The binder covers a patch of strands and neighbouring loops, bearing both hydrophobic and charged side chains, on a VOC domain-containing protein from Hahella. It is a nanobody of 117 residues, and both chains are numbered sequentially, with no antibody scheme. All structures here are predicted, and every binding outcome is computed from them, not measured.

Target sequence: MNHPTEKTTSSSDPDQKTQPMNVHWEFDHINVTAPAGHPVGHQLVALLGLSPGYRPPFSFPGAWFYQVKDAVLHMVDAEASEPPQLNHIAFRSQARLEDVLALIRDTGLPYQMARVPEAEQIQIFIPLVEGLLIELDIPLFKDISEDIRKDIREDIEPLDSLNSLDQLKEL

Starting binder: DVQLVESGGGVVQPGGSLRLSCVASGYTVSTLDTGWYRQAPGKEREKVAHIYSTGSTDYADSAKGRFTISRDESKNTVYLQMNSLRPEDTAAYYCRAKHFVTGRVYWGQGTLVTVSS

Structure prediction before any mutation:
Amino acid sequence: MNHPTEKTTSSSDPDQKTQPMNVHWEFDHINVTAPAGHPVGHQLVALLGLSPGYRPPFSFPGAWFYQVKDAVLHMVDAEASEPPQLNHIAFRSQARLEDVLALIRDTGLPYQMARVPEAEQIQIFIPLVEGLLIELDIPLFKDISEDIRKDIREDIEPLDSLNSLDQLKEL
Amino acid sequence: DVQLVESGGGVVQPGGSLRLSCVASGYTVSTLDTGWYRQAPGKEREKVAHIYSTGSTDYADSAKGRFTISRDESKNTVYLQMNSLRPEDTAAYYCRAKHFVTGRVYWGQGTLVTVSS
């Protein structure tokens, strides 16, 4: 029989020690705002070799651009008078929502959660100092508590006030 | 249905003070990066002060030490307190808000500030 018993160890796996709070983050996309049809969109698409593709039915207009199967550039349409801006960067993980919320609690940062329309995925938006914004993308598991589920918006426009970790203590 | 409504402009003597108000509807001000901008006749619109959704603030050099941006979440309002006003502060003042998630931008109608003796 070629299946020996695995050794028991009292210490954490070394790979887990290299991950913050047992969460692994991968870069997901950048979000750029610009007027529809603005040259910057065509420039980014051409320079990076991107292709238009599926975009979930958000309540605000925009487009997603893919490198192979990854939507690495998300564009949101701005009013014609607005200059192009880098709106935010996004990371993704397969971690559980509860673990990610605990990580955010340790930072004391405010946040807002929204479901990706017609998908089993959550976007968490965290404003940082001086207007920098981070998006964290994680799976929506069906077994999350009702208190957490009630904090998840179905649409990010219009938005309610920011949530804080004090609101989560009752979960 | 998002709106920004400015008020508090008027005529004031040099050295005087005014407080501008920007009342937001459709969004809570804590989800907005809000700024005050001004445009004098014949000049380009310029940033005066900014308050981010986090509460952090930023000021143009011309405003530092004289102007203070703040917000009151209970009234869904952003304020610009302008002290030690000078004739060169005469302009139309506009509220601009950017929603921190979508990046969408909204402008108010403006309120006129005149500093003259």
């Amino acid at each position: 029989m070629n299946h020996p018993t695995e050794k028991t160890t009292s210490s954490s796996d070394p790979d887990q020690k290299t991950q913050p709070m047992n969460v692994h983050w991968e870069f997901d996309h950048i979000n750029v705002t610009a007027p529809a049809g603005h040259p910057v969109g065509h420039q980014l698409v051409a320079l990076l070799g991107l292709s238009p593709g599926y975009r979930p039915p958000f309540s605000f207009p925009g487009a997603w651009f893919y490198q192979v199967k990854d939507a690495v550039l998300h564009m949101v349409d701005a009013e014609a008078s607005e200059p192009p801006q880098l709106n935010h960067i996004a990371f993704r993980s397969q971690a559980r929502l509860e673990d990610v919320l605990a990580l955010i609690r340790d930072t004391g940062l405010p946040y807002q959660m929204a479901r990706v329309p017609e998908a089993e995925q959550i976007q968490i938006f965290i404003p940082l100092v001086e207007g920098l914004l981070i998006e964290l993308d994680i799976p929506l598991f069906k077994d999350i508590s009702e208190d957490i589920r009630k904090d998840i918006r179905e649409d990010i426009e219009p938005l309610d006030s920011l949530n804080s970790l004090d609101q989560l203590k009752e979960l | 249905d998002v709106q920004l409504v400015e008020s508090g402009g008027g005529v004031v003597q040099p050295g005087g003070s005014l407080r501008l108000s920007c009342v937001a509807s459709g969004y809570t001000v804590s989800t907005l990066d809000t700024g005050w901008y001004r445009q004098a006749p014949g000049k380009e619109r310029e940033k005066v002060a900014h308050i981010y959704s986090t509460g952090s603030t930023d000021y143009a050099d011309s405003a530092k030490g004289r102007f203070t941006i703040s917000r009151d979440e209970s009234k869904n309002t952003v304020y610009l307190q302008m002290n030690s006003l000078r004739p060169e502060d005469t302009a139309a003042y506009y509220c601009r808000a950017k929603h921190f998630v979508t990046g969408r931008v909204y402008w108010g109608q403006g309120t006129l500030v005149t500093v003259s003796s």

The starting binder has no reliable placement on the target. Each variant swaps binder residues in the incumbent, the best design so far, and is compared with it.

The interaction made by the Val101→Met variant, in CDR3, is predicted to lose strength against the incumbent. Neither design settles into a dependable pose, so contacts cannot explain the loss. Val101 stays.

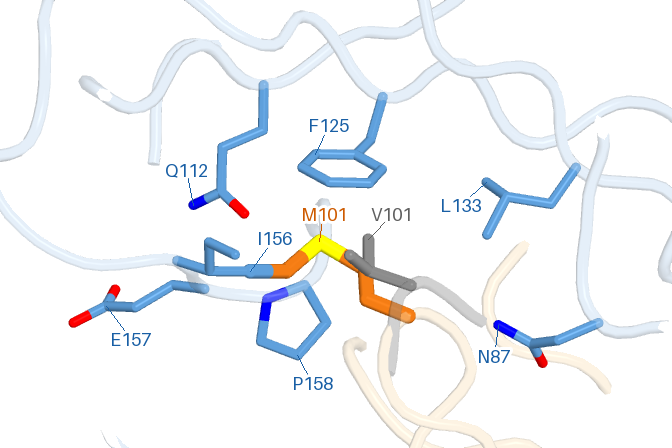
Val101→Met with target Asn87, Phe125, Leu133 and Ile156; in close-ups the old side chain is gray, the new one orange and target residues blue. These views use one predicted model apiece and draw its polar contacts as dashes; the text counts only contacts that most of the models share.

The predicted effect of Tyr27→Ala/Tyr52→Trp is stronger binding. The binder now has a defined pose, in which the broad ring of Trp52 in CDR2 rests against target Glu130 and Gly131, while Ala27 in CDR1 makes no consistent contact. Adding one ring or removing the other could be responsible, and both swaps are carried forward.

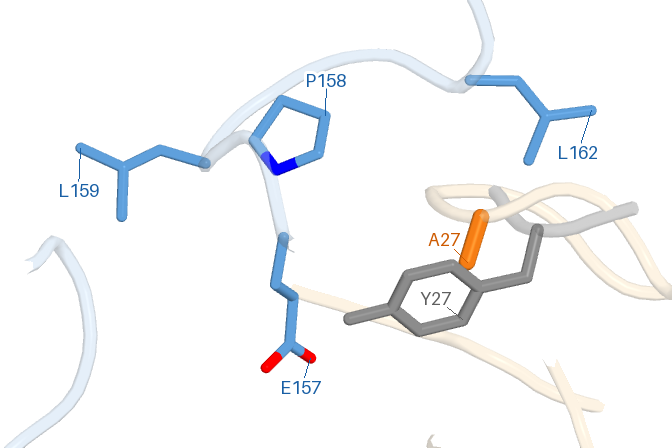
Tyr27→Ala with target Glu157, Pro158, Leu159 and Leu162.

Predicted affinity following Thr102→Ser decreases relative to the incumbent. In CDR3, Thr102 lies against target Phe60 and Glu157 and hydrogen-bonds to the latter; with serine, the pose becomes uncertain. Serine retains the hydroxyl, which suggests that the threonine methyl matters for packing or for orienting that bond. Thr102 is retained.

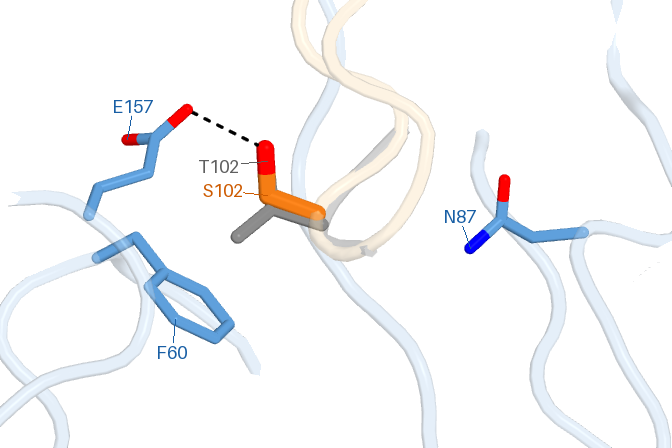
Thr102→Ser with target Phe60, Asn87 and Glu157.

Thr28→Glu/Thr54→Tyr raises predicted affinity. In CDR1, position 28 trades a contact with target Leu162 for a salt bridge to Arg153. In CDR2, Thr54 meets only target Pro127, whereas the longer Tyr54 also reaches Leu128 and hydrogen-bonds to the Glu130 backbone. Binder Arg104 gains a hydrogen bond to the target's Asp77 backbone as well. Either swap could account for the gain, and both enter the incumbent.

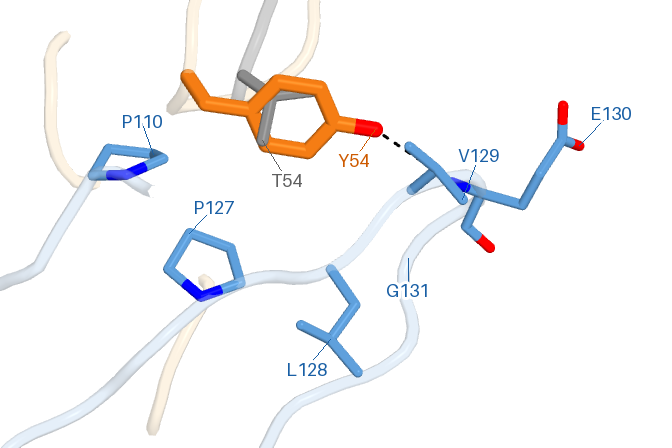
Thr54→Tyr with target Pro110, Pro127, Leu128 and Glu130.

Val101→Ala makes the binder bind better in the model. Both residues hydrogen-bond through their backbone to target Asn87 and sit against Phe125 and Ile156, so the contacts do not explain the gain. A smaller side chain may let CDR3 seat more comfortably against the strands. Ala101 is adopted.

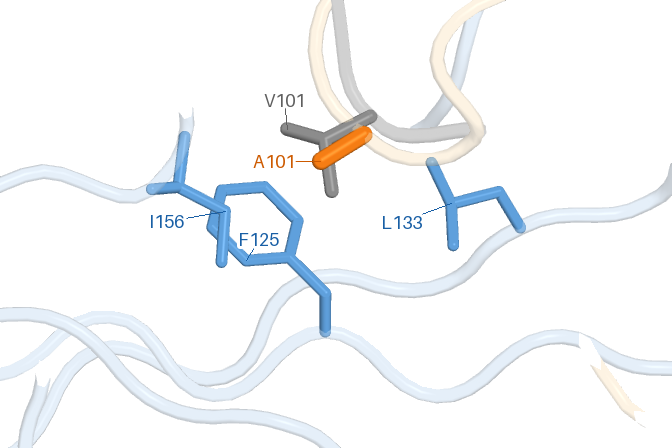
Val101→Ala with target Phe125, Leu133 and Ile156.

Next to the incumbent, the Ala101→Pro variant is predicted to bind far worse. Alanine's backbone bond to target Asn87 and its contacts with Phe125 and Ile156 give way to an unreliable pose. Proline lacks an amide hydrogen and restricts the backbone, either of which could disrupt a segment that binds through its main chain. Ala101 stays.

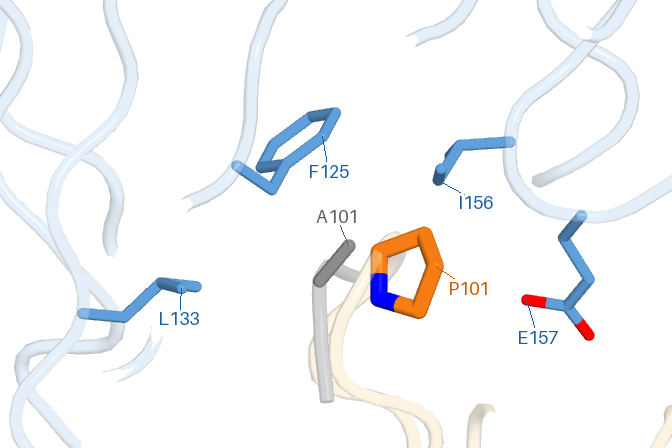
Ala101→Pro, overlaid on the earlier design's pose, with target Phe125, Leu133, Ile156 and Glu157.

The modelled interaction of the Tyr54→Leu variant loses much of its strength. In the incumbent, Tyr54 lies on target Pro110 and Pro127 and hydrogen-bonds to the backbone of Leu128 and Glu130. Leucine touches both prolines, Leu128 and Val129, but forms neither bond. In CDR3, His99 also loses contact with target Ile156, and Phe100 with Gln112. Hydrophobic contact alone appears insufficient here, and Tyr54 is kept.

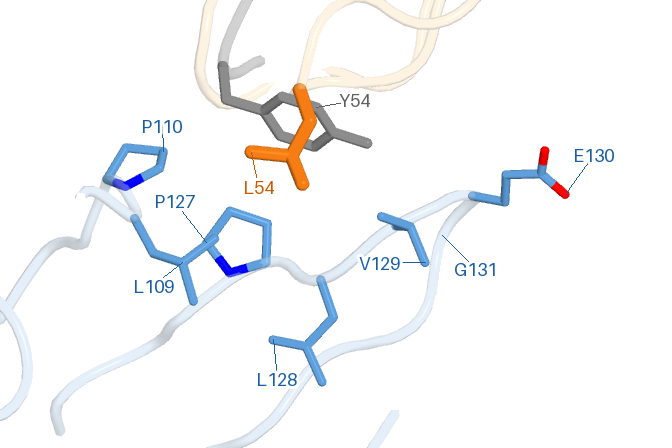
Tyr54→Leu with target Pro110, Pro127, Leu128, Val129 and Glu130.

The expected effect of Ala27→Leu is that binding gets stronger. Where alanine has no lasting contact, leucine reaches target Glu157, and binder Arg104 now presses against that residue too. Leucine plausibly fills a gap beside the nonpolar stem of the glutamate. Leu27 joins the incumbent.

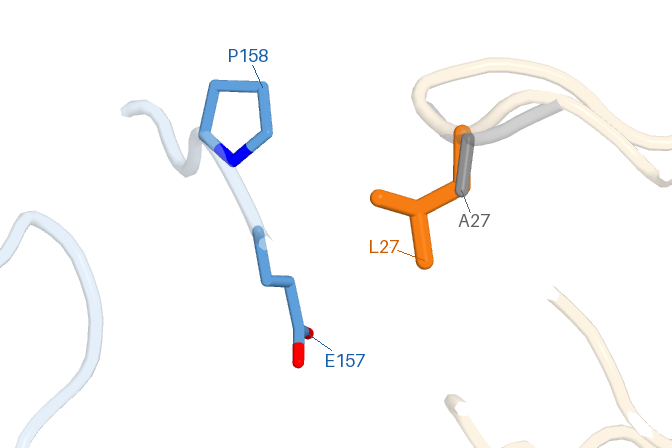
Ala27→Leu with target Glu157 and Pro158.

Computed affinity following Thr31→Lys, in CDR1, decreases sharply. Threonine only grazes target Gln112 and Arg153; lysine lies against Gln112 but brings its positive charge close to Arg153. Binder Ser30 loses its backbone hydrogen bond to Gln112, Leu27 shifts from target Glu157 to Pro158, and binder Asp58 approaches the like-charged Glu130. Repulsion and added bulk probably unsettle the fit, despite a new contact between Tyr54 and target Leu128. Thr31 remains.

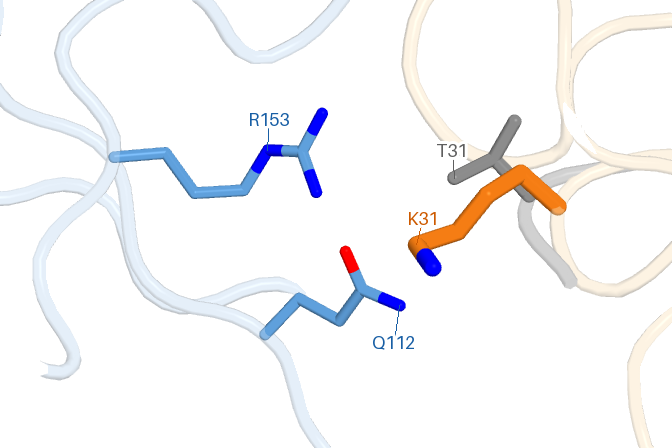
Thr31→Lys with target Gln112 and Arg153.

Arg96→His greatly lowers predicted affinity. Arg96, at the base of CDR3, forms a salt bridge with target Glu82, and the variant cannot be placed with confidence. Histidine is shorter and mostly uncharged at neutral pH, so it probably cannot sustain the pairing. Arg96 is retained.

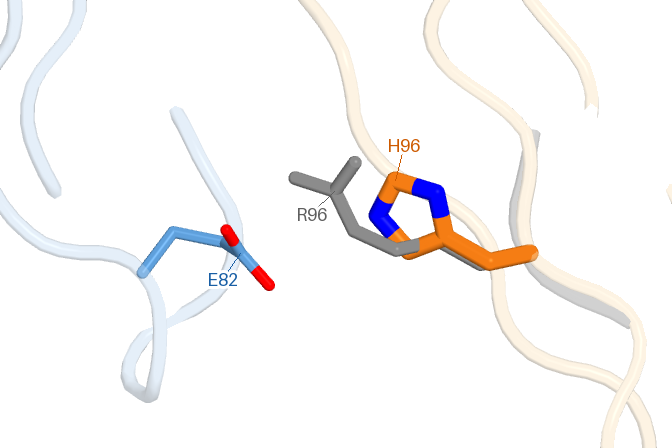
Arg96→His, overlaid on the earlier design's pose, with target Glu82.

Arg104→Lys, in CDR3, makes the binder bind far worse by prediction. Arginine lies against target Phe60, Pro61, Val76 and Glu157, hydrogen-bonds to the Asp77 backbone and forms a salt bridge with Glu157. Lysine preserves the charge but yields no dependable pose. The site seems to need the flat guanidinium group, which can donate hydrogen bonds in several directions at once. Arg104 stays.

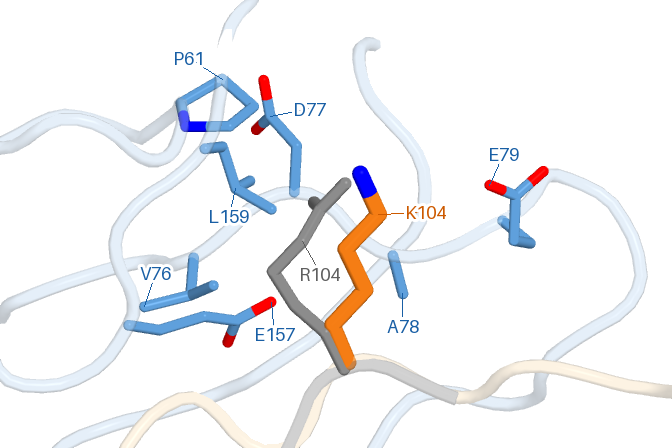
Arg104→Lys, overlaid on the earlier design's pose, with target Pro61, Val76, Asp77 and Glu157.

Compared with the incumbent, the Trp52→Asp/Ala101→Phe variant is expected to bind far worse. Trp52 covers target Glu130 and Gly131, while Ala101 sits against Phe125 and Ile156 and now has backbone bonds to both Asn87 and His88. The variant has no clear placement. Aspartate may repel Glu130, and phenylalanine may overfill the space at 101, but the effects cannot be separated. Neither swap is kept.

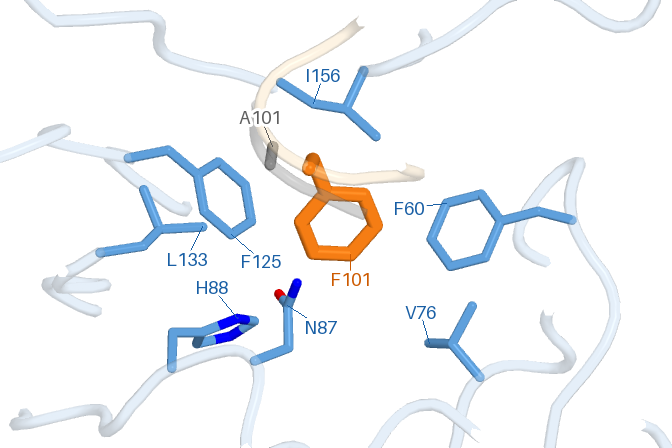
Ala101→Phe with target Asn87, His88, Phe125, Leu133 and Ile156.

The interaction made by the Leu27→Tyr variant, which restores the starting residue, is predicted to weaken greatly. Tyrosine keeps leucine's contact with target Glu157, adds a hydrogen bond to it and reaches Pro158. However, binder Arg104 stops packing against Glu157, and binder Tyr106 loses its hydrogen bond to it. The ring apparently gains its contacts at the expense of CDR3. Leu27 remains.

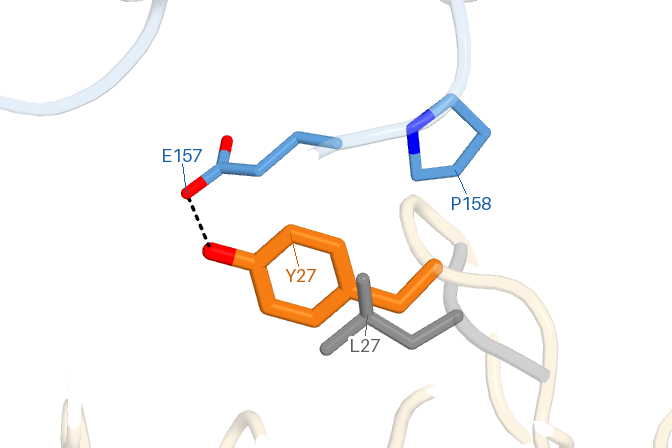
Leu27→Tyr with target Glu157 and Pro158.

The computed effect of Thr31→Trp/Tyr54→Arg is much weaker binding. Trp31 turns a glancing contact into packing against target Gln112, Phe125 and Arg153. Arg54 keeps the proline contacts and the bond to the Leu128 backbone, but lacks the bond to Glu130. Binder Ser30 and Phe100 lose their hold on target Gln112, and Ala101 its bond to His88, although Phe100 gains a backbone bond to Asn87 and Thr102 meets Ile156. Either swap could drive this rearrangement, and both are dropped.

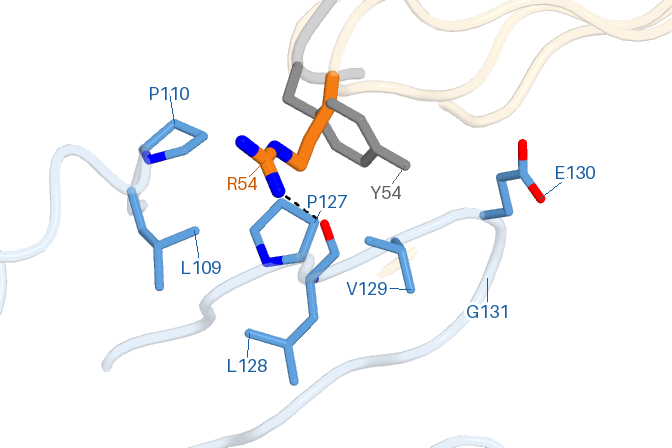
Tyr54→Arg with target Pro110, Pro127, Leu128 and Glu130.

Modelled affinity following Gly103→Ser falls steeply. This CDR3 glycine only brushes target Thr33 and Asn87, yet with serine the pose becomes unreliable. There may be no room for a side chain, or the loop may need a backbone conformation that glycine adopts most easily. Gly103 is kept.

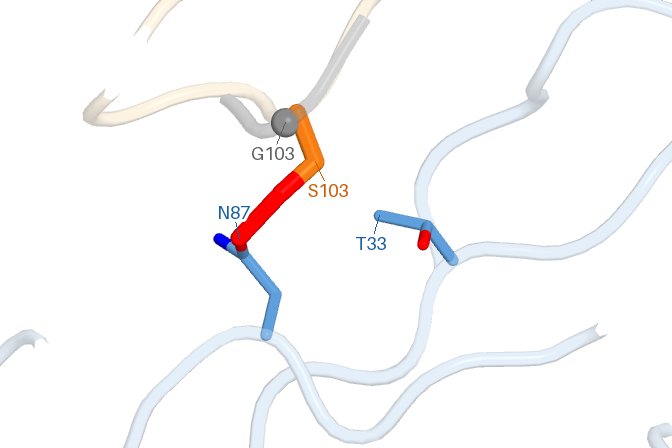
Gly103→Ser with target Thr33 and Asn87.

Leu27→Arg/Trp52→Arg lowers predicted affinity by a large margin. Arg27 adds a salt bridge to target Glu157 and a hydrogen bond to the Pro158 backbone, but binder Arg104 loses its own bridge to Glu157. Arg52 only skims target Glu130 and Gly131, where tryptophan lies closely. Binder Ser30 and Tyr54 lose their bonds to target Gln112 and Leu128, respectively, while framework Trp107 gains one to target Glu79. Competition for Glu157 and the missing ring are both plausible causes, and neither swap is adopted.

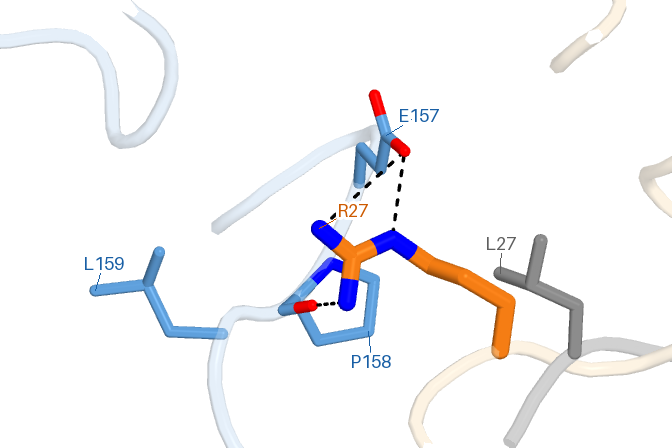
Leu27→Arg with target Glu157, Pro158 and Leu159.

Glu28→His makes the binder bind far worse in the calculation. Glutamate pairs with target Arg153, whereas histidine offers no negative charge and leaves the placement in doubt. This single swap suggests that the salt bridge helps anchor CDR1. Glu28 stays.

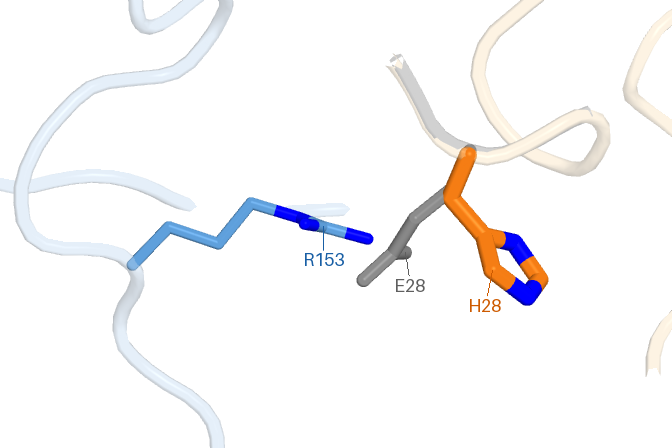
Glu28→His, overlaid on the earlier design's pose, with target Arg153.

Next to the incumbent, the Tyr106→Arg variant is predicted to bind about equally well. At this CDR3 position, a hydrogen bond to target Glu157 becomes a salt bridge, while binder Arg104 loses its contact with target Pro61 and its bond to the Asp77 backbone. Gain and loss may cancel, and the incumbent keeps Tyr106.

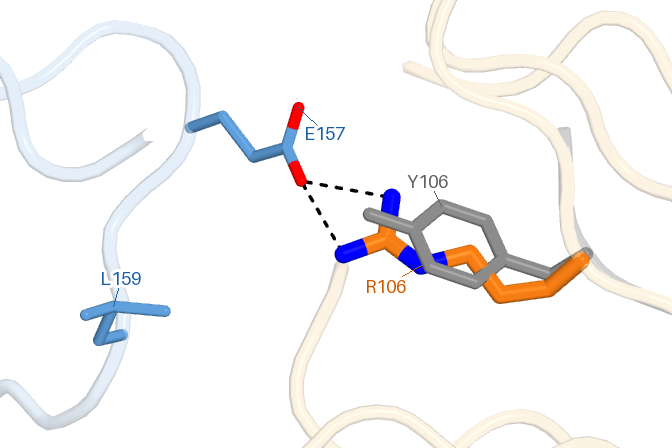
Tyr106→Arg with target Glu157 and Leu159.

The best design overall carries Tyr27→Leu/Thr28→Glu/Tyr52→Trp/Thr54→Tyr/Val101→Ala. It is predicted to bind far better than the starting binder, although confidence in its modelled interface is only moderate.

Final binder: DVQLVESGGGVVQPGGSLRLSCVASGLEVSTLDTGWYRQAPGKEREKVAHIWSYGSTDYADSAKGRFTISRDESKNTVYLQMNSLRPEDTAAYYCRAKHFATGRVYWGQGTLVTVSS

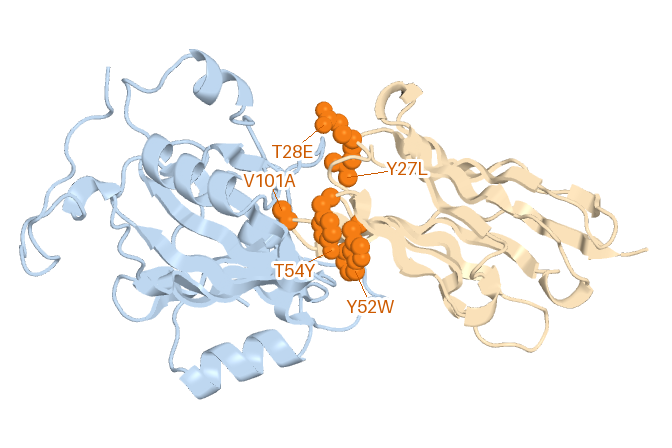
The whole final complex, with the target pale blue, the binder pale orange and side chains that differ from the start as orange spheres.

The predictions favor a binder whose CDR3 lies close against the target's strands. Binder Phe100, never varied, covers target Gln112, Phe125, Pro127, Leu133 and Ile156. Beside it, the preference is for a small residue at 101 whose backbone can bond to target Asn87 and His88, threonine at 102 and glycine at 103. Charge pairs surround this centre: binder Arg96 with target Glu82, binder Glu28 with target Arg153, and binder Arg104 with target Glu157, where lysine is no substitute. Position 27 does best with a medium aliphatic side chain, and 106 accepts tyrosine or arginine. In CDR2, the favored residues are tryptophan at 52, over target Glu130 and Gly131, and tyrosine at 54, which combines proline packing with hydrogen bonds to the target's backbone.

The predictions argue against proline at 101, a long positive side chain at 31 near target Arg153, and the removal of established salt bridges. They also caution against new partners for target Glu157 that displace binder Arg104, since an added contact appears useful only when the surrounding ones survive.